Designing a minibinder against L-threonylcarbamoyladenylate synthase

The target is L-threonylcarbamoyladenylate synthase from Oscillospiraceae, an enzyme that makes a precursor for tRNA modification. Its site combines strands bearing hydrophobic side chains with loops rich in charged and polar residues.

Target sequence: MYKVLKPCAETYKLAGEAIKRGKVIVVPTDAVYAVVCDAFNKEAVERLREIRQSPQDKPLSLIIDKKDIDKYCHIKNETYKSIIDALLPGKVSFLVNKKGDIFTDAVPNSDAICIFWQDNETKGVYEESGTVLAISSANKAGLPEAITLEQAISFFEDEVELFIDSGEERGNKGTTQLDIRNDSISIMRESPMFPLVEINKVLEAKGIPALRKV

Starting binder, 67 residues: MKTLEEMYDLLMGEKADKISFPPDVTPEEIYEKFEELYNEFKDIAKNEDDLYDRLFYNLKEHFFDNI

In silico complex, binder last:
Amino acid sequence: MYKVLKPCAETYKLAGEAIKRGKVIVVPTDAVYAVVCDAFNKEAVERLREIRQSPQDKPLSLIIDKKDIDKYCHIKNETYKSIIDALLPGKVSFLVNKKGDIFTDAVPNSDAICIFWQDNETKGVYEESGTVLAISSANKAGLPEAITLEQAISFFEDEVELFIDSGEERGNKGTTQLDIRNDSISIMRESPMFPLVEINKVLEAKGIPALRKV
Amino acid sequence: MKTLEEMYDLLMGEKADKISFPPDVTPEEIYEKFEELYNEFKDIAKNEDDLYDRLFYNLKEHFFDNI
Repeated sequence: MYKVLKPCAETYKLAGEAIKRGKVIVVPTDAVYAVVCDAFNKEAVERLREIRQSPQDKPLSLIIDKKDIDKYCHIKNETYKSIIDALLPGKVSFLVNKKGDIFTDAVPNSDAICIFWQDNETKGVYEESGTVLAISSANKAGLPEAITLEQAISFFEDEVELFIDSGEERGNKGTTQLDIRNDSISIMRESPMFPLVEINKVLEAKGIPALRKV
Repeated sequence: MKTLEEMYDLLMGEKADKISFPPDVTPEEIYEKFEELYNEFKDIAKNEDDLYDRLFYNLKEHFFDNI
């Protein structure tokens, strides 16, 4: 039997406890609903992929506080650090080279991880979990993303023990994804939720050169 | 039912700008995955609209995390 709870401090404590028990929960983001679990718990990561019906070798994005990115990742230069600091928390995710053999369950067969950090319910769950979270969209693989709580519930029901309800629709697409592994920045995906023109307004306000599509 | 090539041309013509493929993915890799999905779904889809939707969302799922 699943629970549906509103965002509040008590909900985040319950979510954190579920994560520590190796459970998968549904949480809203700045746009679509997501499933999350403990990125260091192999069984939880396998369960997350199982209930999403996705391949067990598909890389998942990771929720990592921007202050801890240097702990896990190689950041190429100070300009890239400034870009991360300018855009996170936000509707941007970053593909970054990871340090060593870490997150091998959530990100198998890859030297890179995709980092997600938003100032919303995902942060509340992260803080109460005390771990790095694996995250993916709250839908069965190959179907449209869940933009409402009802859609997220319809996908998972009792496969998930906790749904956090945003109480509103926030958007229908994921983050803009930036690849910062190389000597130049690549735009892997430009989301209408935070398009390049809006990103460049933020960067310009901070004296950082604009990004261009190639 | 449209053939593989007809469906590829139709879907990519209508939806390519709605799928932001990673910059290092080649057109050959996209077509190869599309062919795999087409052969998986062509005999089980209810109609052409259903086949189209299965192809679009599974192609998108394969190349991108939707979060």

All structures here are modelled, so every effect on binding is a prediction rather than a measurement.

The binder starts out making contact mainly through its third helix and the tail that follows, with help from the loop around its Ser20 and Pro23. Each design makes substitutions in the binder, working from the best design so far.

What would you expect from Phe21Leu with Glu61Asp? Prediction: roughly unchanged binding, so neither is kept. The shorter acid in the third helix still forms salt bridges with target Arg52 and Lys58, and loop position 21 only grazes target Met188 with either side chain.

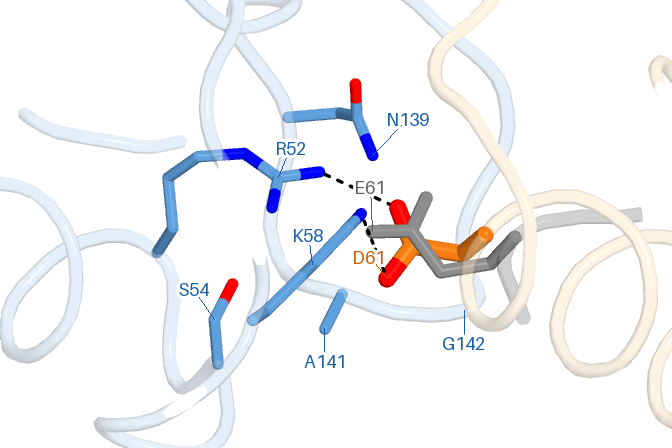
Glu61Asp near target Arg52 and Lys58, with the old side chain gray, the new one orange and target residues blue. Throughout, dashed lines are the polar contacts of just the one model drawn; only those that persist from model to model count as bonds in the text.

Would Glu61Lys with Ile67Ala outcompete the starting binder? Prediction: no, it would lose heavily. No reliable bound arrangement emerges, leaving only the old contacts to reason from. Lysine would face the positive target Arg52 and Lys58, while alanine would give up much of the last residue's packing against target Phe116 and Ile135.

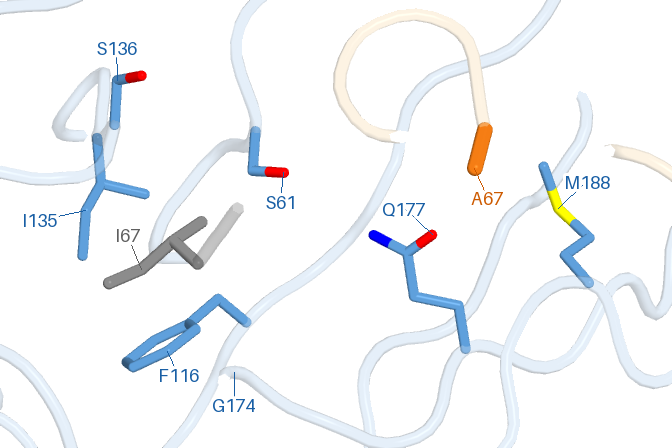
Ile67Ala, laid onto the earlier pose, near target Phe116, Ile135 and Ser136.

What is the effect of Tyr57Lys, Asn58Asp and Phe64Tyr on binding? Prediction: strongly negative. The binder's placement becomes uncertain. Its Tyr57 ring, in the third helix, normally lies against target Gly142, Leu143 and Pro144, a surface that may suit a flexible, charged lysine poorly.

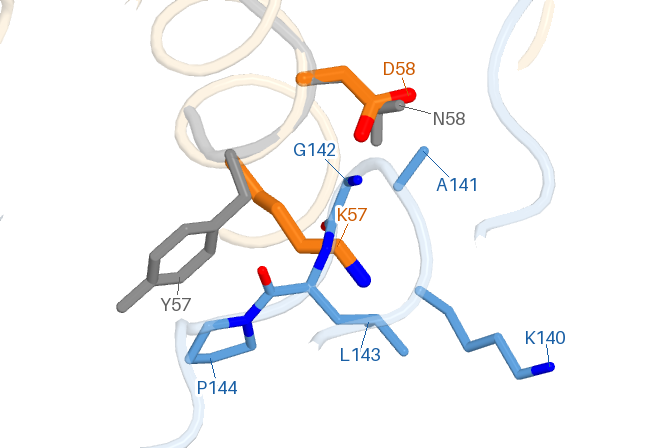
Tyr57Lys and Asn58Asp, laid onto the earlier pose, near target Gly142, Leu143 and Pro144.

Should Ser20Arg, Lys60Val and Asp65Glu be carried forward? Prediction: no; they seem to undermine binding severely. There is no trustworthy complex to inspect, but valine cannot keep the salt bridge from binder Lys60 to target Glu145, and arginine at position 20 might repel target Arg189.

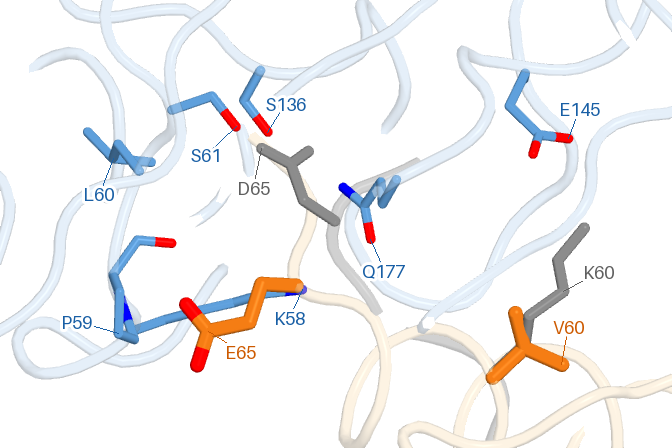
Asp65Glu and Lys60Val, laid onto the earlier pose, near target Ser61 and Glu145.

True or false: Ser20Phe, Lys60Gln and Ile67Leu would favor binding? Prediction: false; they would disfavor it. Phenylalanine still meets target Arg189, and leucine still rests against target Phe116 and Ile135, though it leaves Thr29. Glutamine reduces the salt bridge with target Glu145 to a hydrogen bond, which may contribute to the loss.

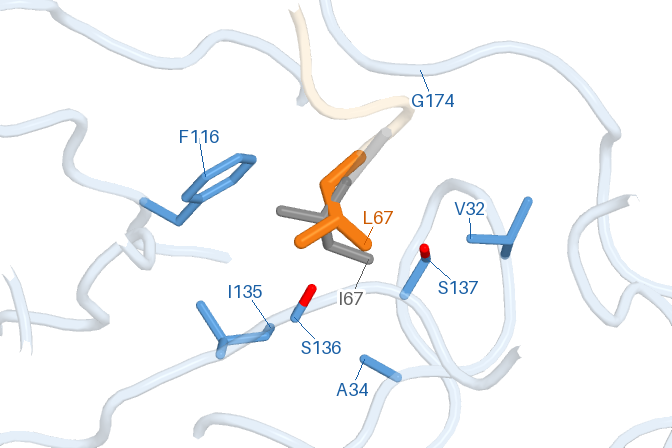
Ile67Leu near target Phe116, Ile135, Ser136 and Ser137.

What would you expect from Lys60Arg with Phe64Tyr? Prediction: weaker binding, likely. Arginine keeps the bridge to target Glu145 but approaches the like charge of target Lys173. In the tail, position 64 trades packing against target Arg189 for Met188. Either change could be responsible.

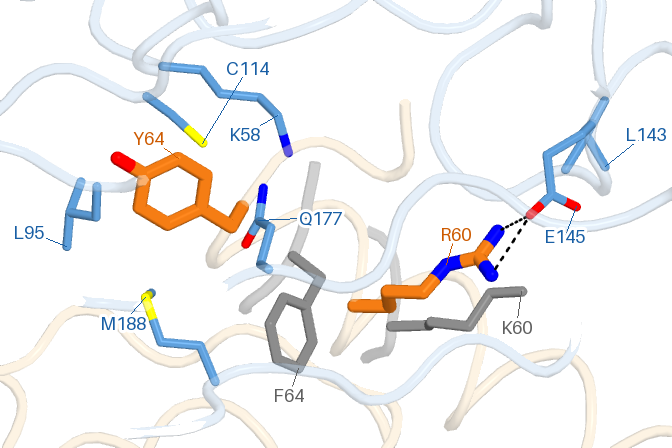
Phe64Tyr and Lys60Arg near target Lys58, Glu145 and Met188.

Would Glu61Asp, Asp65Tyr and Ile67Val outcompete the starting binder? Prediction: yes, plausibly, and this becomes the best design so far. Tail position 65 exchanges hydrogen bonds to target Ser61 for packing against target Pro59, Leu60, Leu95 and Cys114. Valine retains contact with target Phe116 and Ile135, its backbone bonding to target Thr175 and Arg189, and aspartate still pairs with target Arg52. Covering nonpolar surface with an aromatic ring is a reasonable explanation, although the three substitutions are not tested separately.

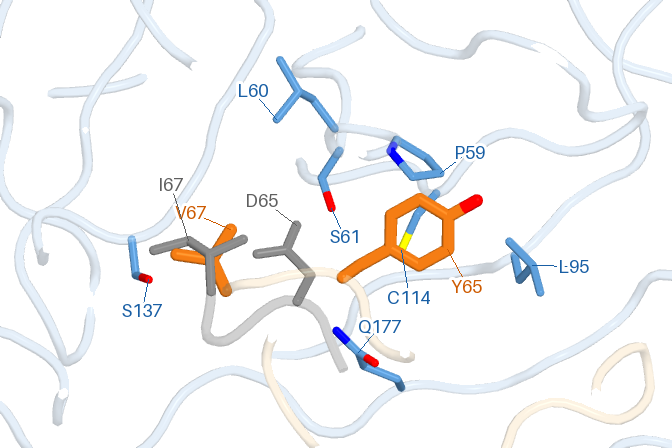
Ile67Val and Asp65Tyr near target Pro59, Leu60, Leu95 and Cys114.

What is the effect of Thr3Ser, Pro22Met and Phe64Ser? Prediction: positive, so all three are kept. In the binder's loop, Pro22 touched target Met188, whereas methionine reaches target Lys58 and Pro59. Neighboring binder Pro23 gains target Leu95 and Arg181, while binder Tyr65 lets go of target Pro59 and Leu60. Position 3 makes no lasting contact and position 64 keeps its backbone bond to target Lys58, so better loop packing seems the likeliest source of the gain.

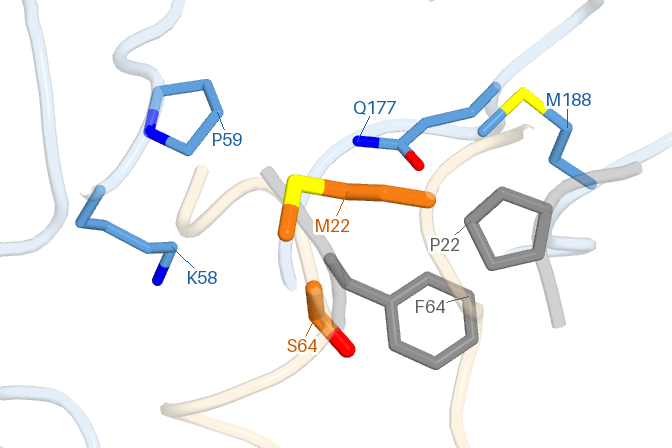
Pro22Met and Phe64Ser near target Lys58, Pro59 and Met188.

Should Asp17His and Met22Ala join them? Prediction: no; they seem to weaken binding greatly. Alanine loses methionine's contacts with target Lys58 and Pro59, and binder Pro23 slips off target Arg181. Position 17, in the first helix, loses only a glancing contact with target Lys173, which suggests that the shortened loop side chain matters more.

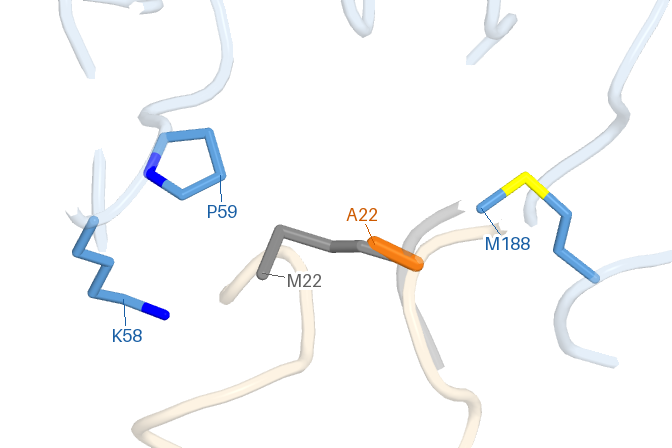
Met22Ala near target Lys58, Pro59 and Met188.

True or false: Pro23Glu, Asn58Ile and Asp61Ile would favor binding? Prediction: false; they would strongly disfavor it. The binder cannot be placed with confidence. Isoleucine at position 61 cannot form the salt bridge to target Arg52, and glutamate would bring a charge to where proline sat against target Leu95.

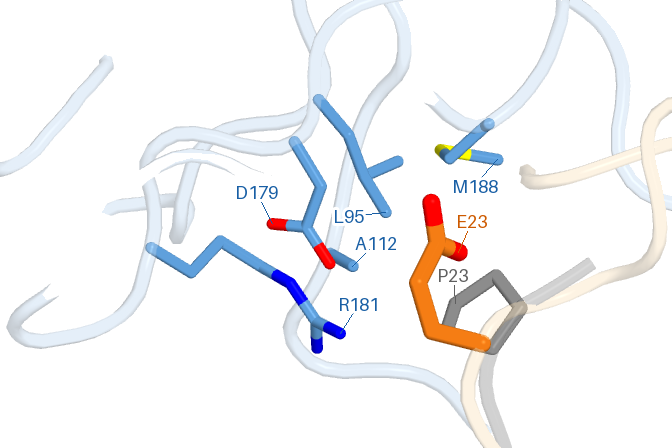
Pro23Glu, laid onto the earlier pose, near target Leu95, Asp179 and Arg181.

What would you expect from Lys60Glu, Asp61Gln and Ser64Ala? Prediction: much weaker binding, probably. Position 60 now sets a negative charge beside target Glu145, and position 61 holds target Arg52 by a hydrogen bond in place of a salt bridge. Alanine preserves the backbone bond to target Lys58, so the two lost charge pairs are the likelier cause.

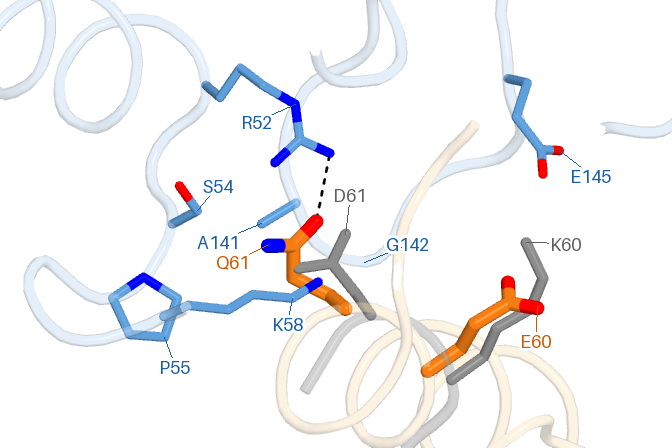
Asp61Gln and Lys60Glu near target Arg52, Lys58 and Glu145.

Would Met22Glu, Pro23Ile and Tyr57Arg outcompete the best design so far? Prediction: no, they would lose by a wide margin. The two loop positions give up target Lys58, Pro59, Leu95 and Arg181. Arginine leaves target Pro144 and finds hydrogen bonds to target Gln53 and the Ala141 backbone, apparently too little to compensate.

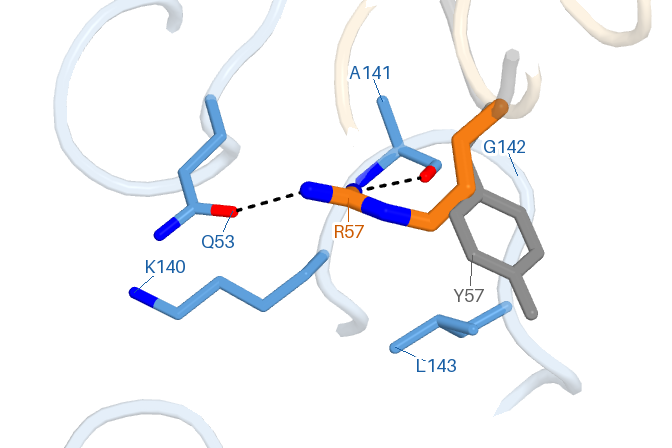
Tyr57Arg, with the old binder laid onto the new pose, near target Gln53, Ala141 and Leu143.

What is the effect of Ser20Pro, Asn66Ser and Val67Ile? Prediction: neutral, so none is adopted. Proline stays against target Arg189, and serine keeps the backbone pairing with target Ser137 while adding a bond to target Lys58. Isoleucine, branched like valine, covers the same target Phe116, Ile135 and Ser136.

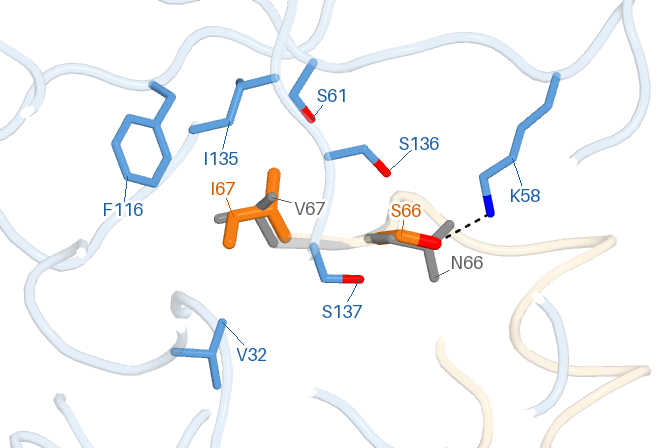
Val67Ile and Asn66Ser near target Lys58, Phe116, Ile135 and Ser137.

Should Phe21Leu, Lys60Asn and Ser64Arg be taken up? Prediction: no; they seem to undermine binding. Asparagine loses the salt bridge to target Glu145. Arginine picks up that partner from the tail, but also lies near target Arg189, perhaps making it an imperfect replacement.

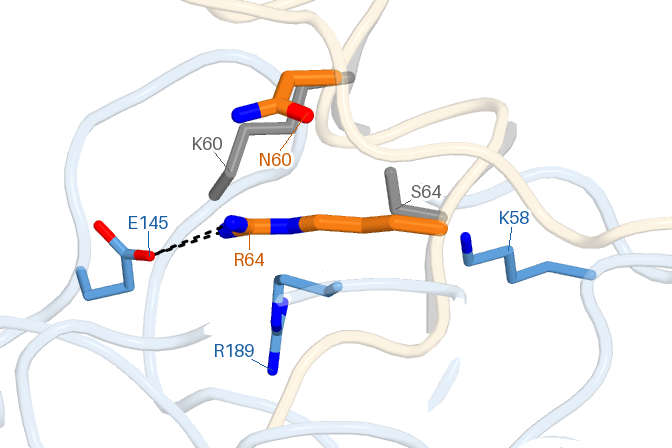
Ser64Arg and Lys60Asn near target Lys58, Glu145 and Arg189.

True or false: Lys60Tyr with Val67His would favor binding? Prediction: false; the pair would disfavor it. Tyrosine hydrogen bonds to target Glu145 and Arg189 but offers no charge pairing. The more polar histidine keeps target Phe116 while losing target Ile135, Ser136 and the bond to Thr175. Both may carry a cost.

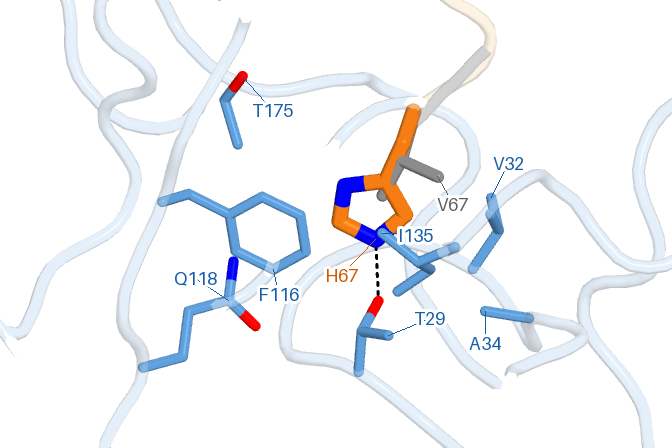
Val67His near target Phe116, Ile135 and Thr175.

What would you expect from Lys18Glu with Ser20Gly? Prediction: stronger binding, probably, and both are kept. Binder Lys18, in the first helix, had no stable partner, whereas glutamate forms a salt bridge with target Lys173. Glycine gives up serine's hydrogen bonds to target Gln177 and the Met188 backbone. The new charge pair may outweigh that loss, or glycine's flexibility may help the loop settle.

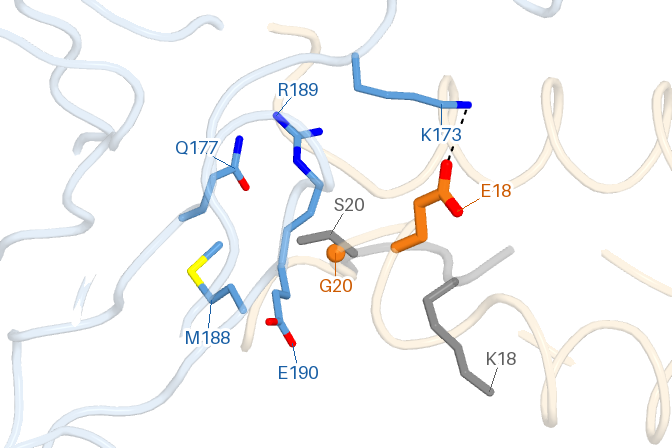
Ser20Gly and Lys18Glu near target Lys173, Gln177 and Met188.

Would Asp17Ser, Glu32Asp and Glu40Lys outcompete the best design so far? Prediction: plausibly not; the two look evenly matched, and nothing is carried forward. Position 17 swaps the salt bridge it now makes with target Lys213 for a backbone bond to target Glu190. Positions 32 and 40, in the second helix, have no sustained target contact before or after.

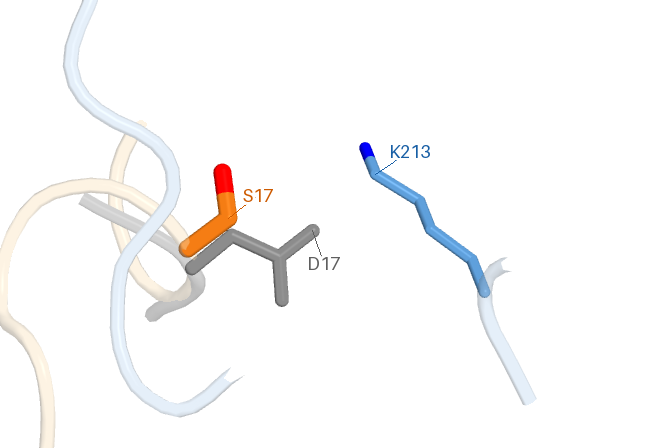
Asp17Ser near target Lys213.

The best design overall carries Thr3Ser, Lys18Glu, Ser20Gly, Pro22Met, Glu61Asp, Phe64Ser, Asp65Tyr and Ile67Val, and is predicted to bind far better than the starting binder.

Final sequence: MKSLEEMYDLLMGEKADEIGFMPDVTPEEIYEKFEELYNEFKDIAKNEDDLYDRLFYNLKDHFSYNV

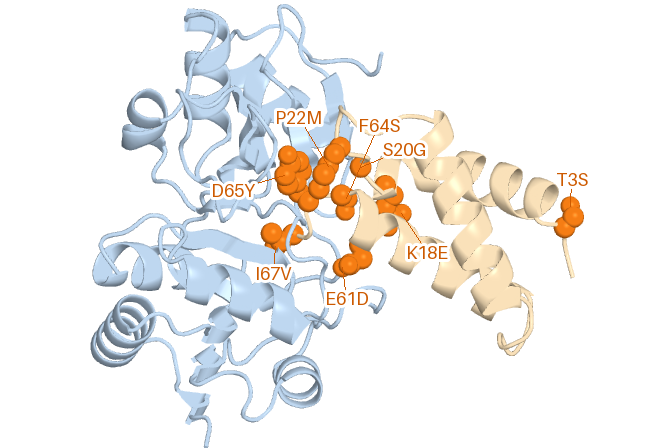
The whole final complex, with the target pale blue, the binder pale orange and side chains that differ from the start as orange spheres.

The predictions favor a third helix with Tyr57 against target Leu143 and Pro144, Lys60 paired with target Glu145, and either acid at position 61 facing target Arg52. In the tail, they favor Tyr65 over target Leu95 and Cys114, and valine or isoleucine at position 67 against target Phe116 and Ile135. Earlier in the binder, they favor nonpolar Met22 and Pro23 against target Pro59 and Leu95, and Glu18, accompanied by Gly20, opposite target Lys173.

They argue against replacing binder Lys60, even with arginine, removing the acid at 61, putting a positive charge at 57, using alanine or glutamate at 22, replacing Pro23, or ending the chain in alanine, leucine or histidine. Because the substitutions come in groups, each preference is an inference about its position.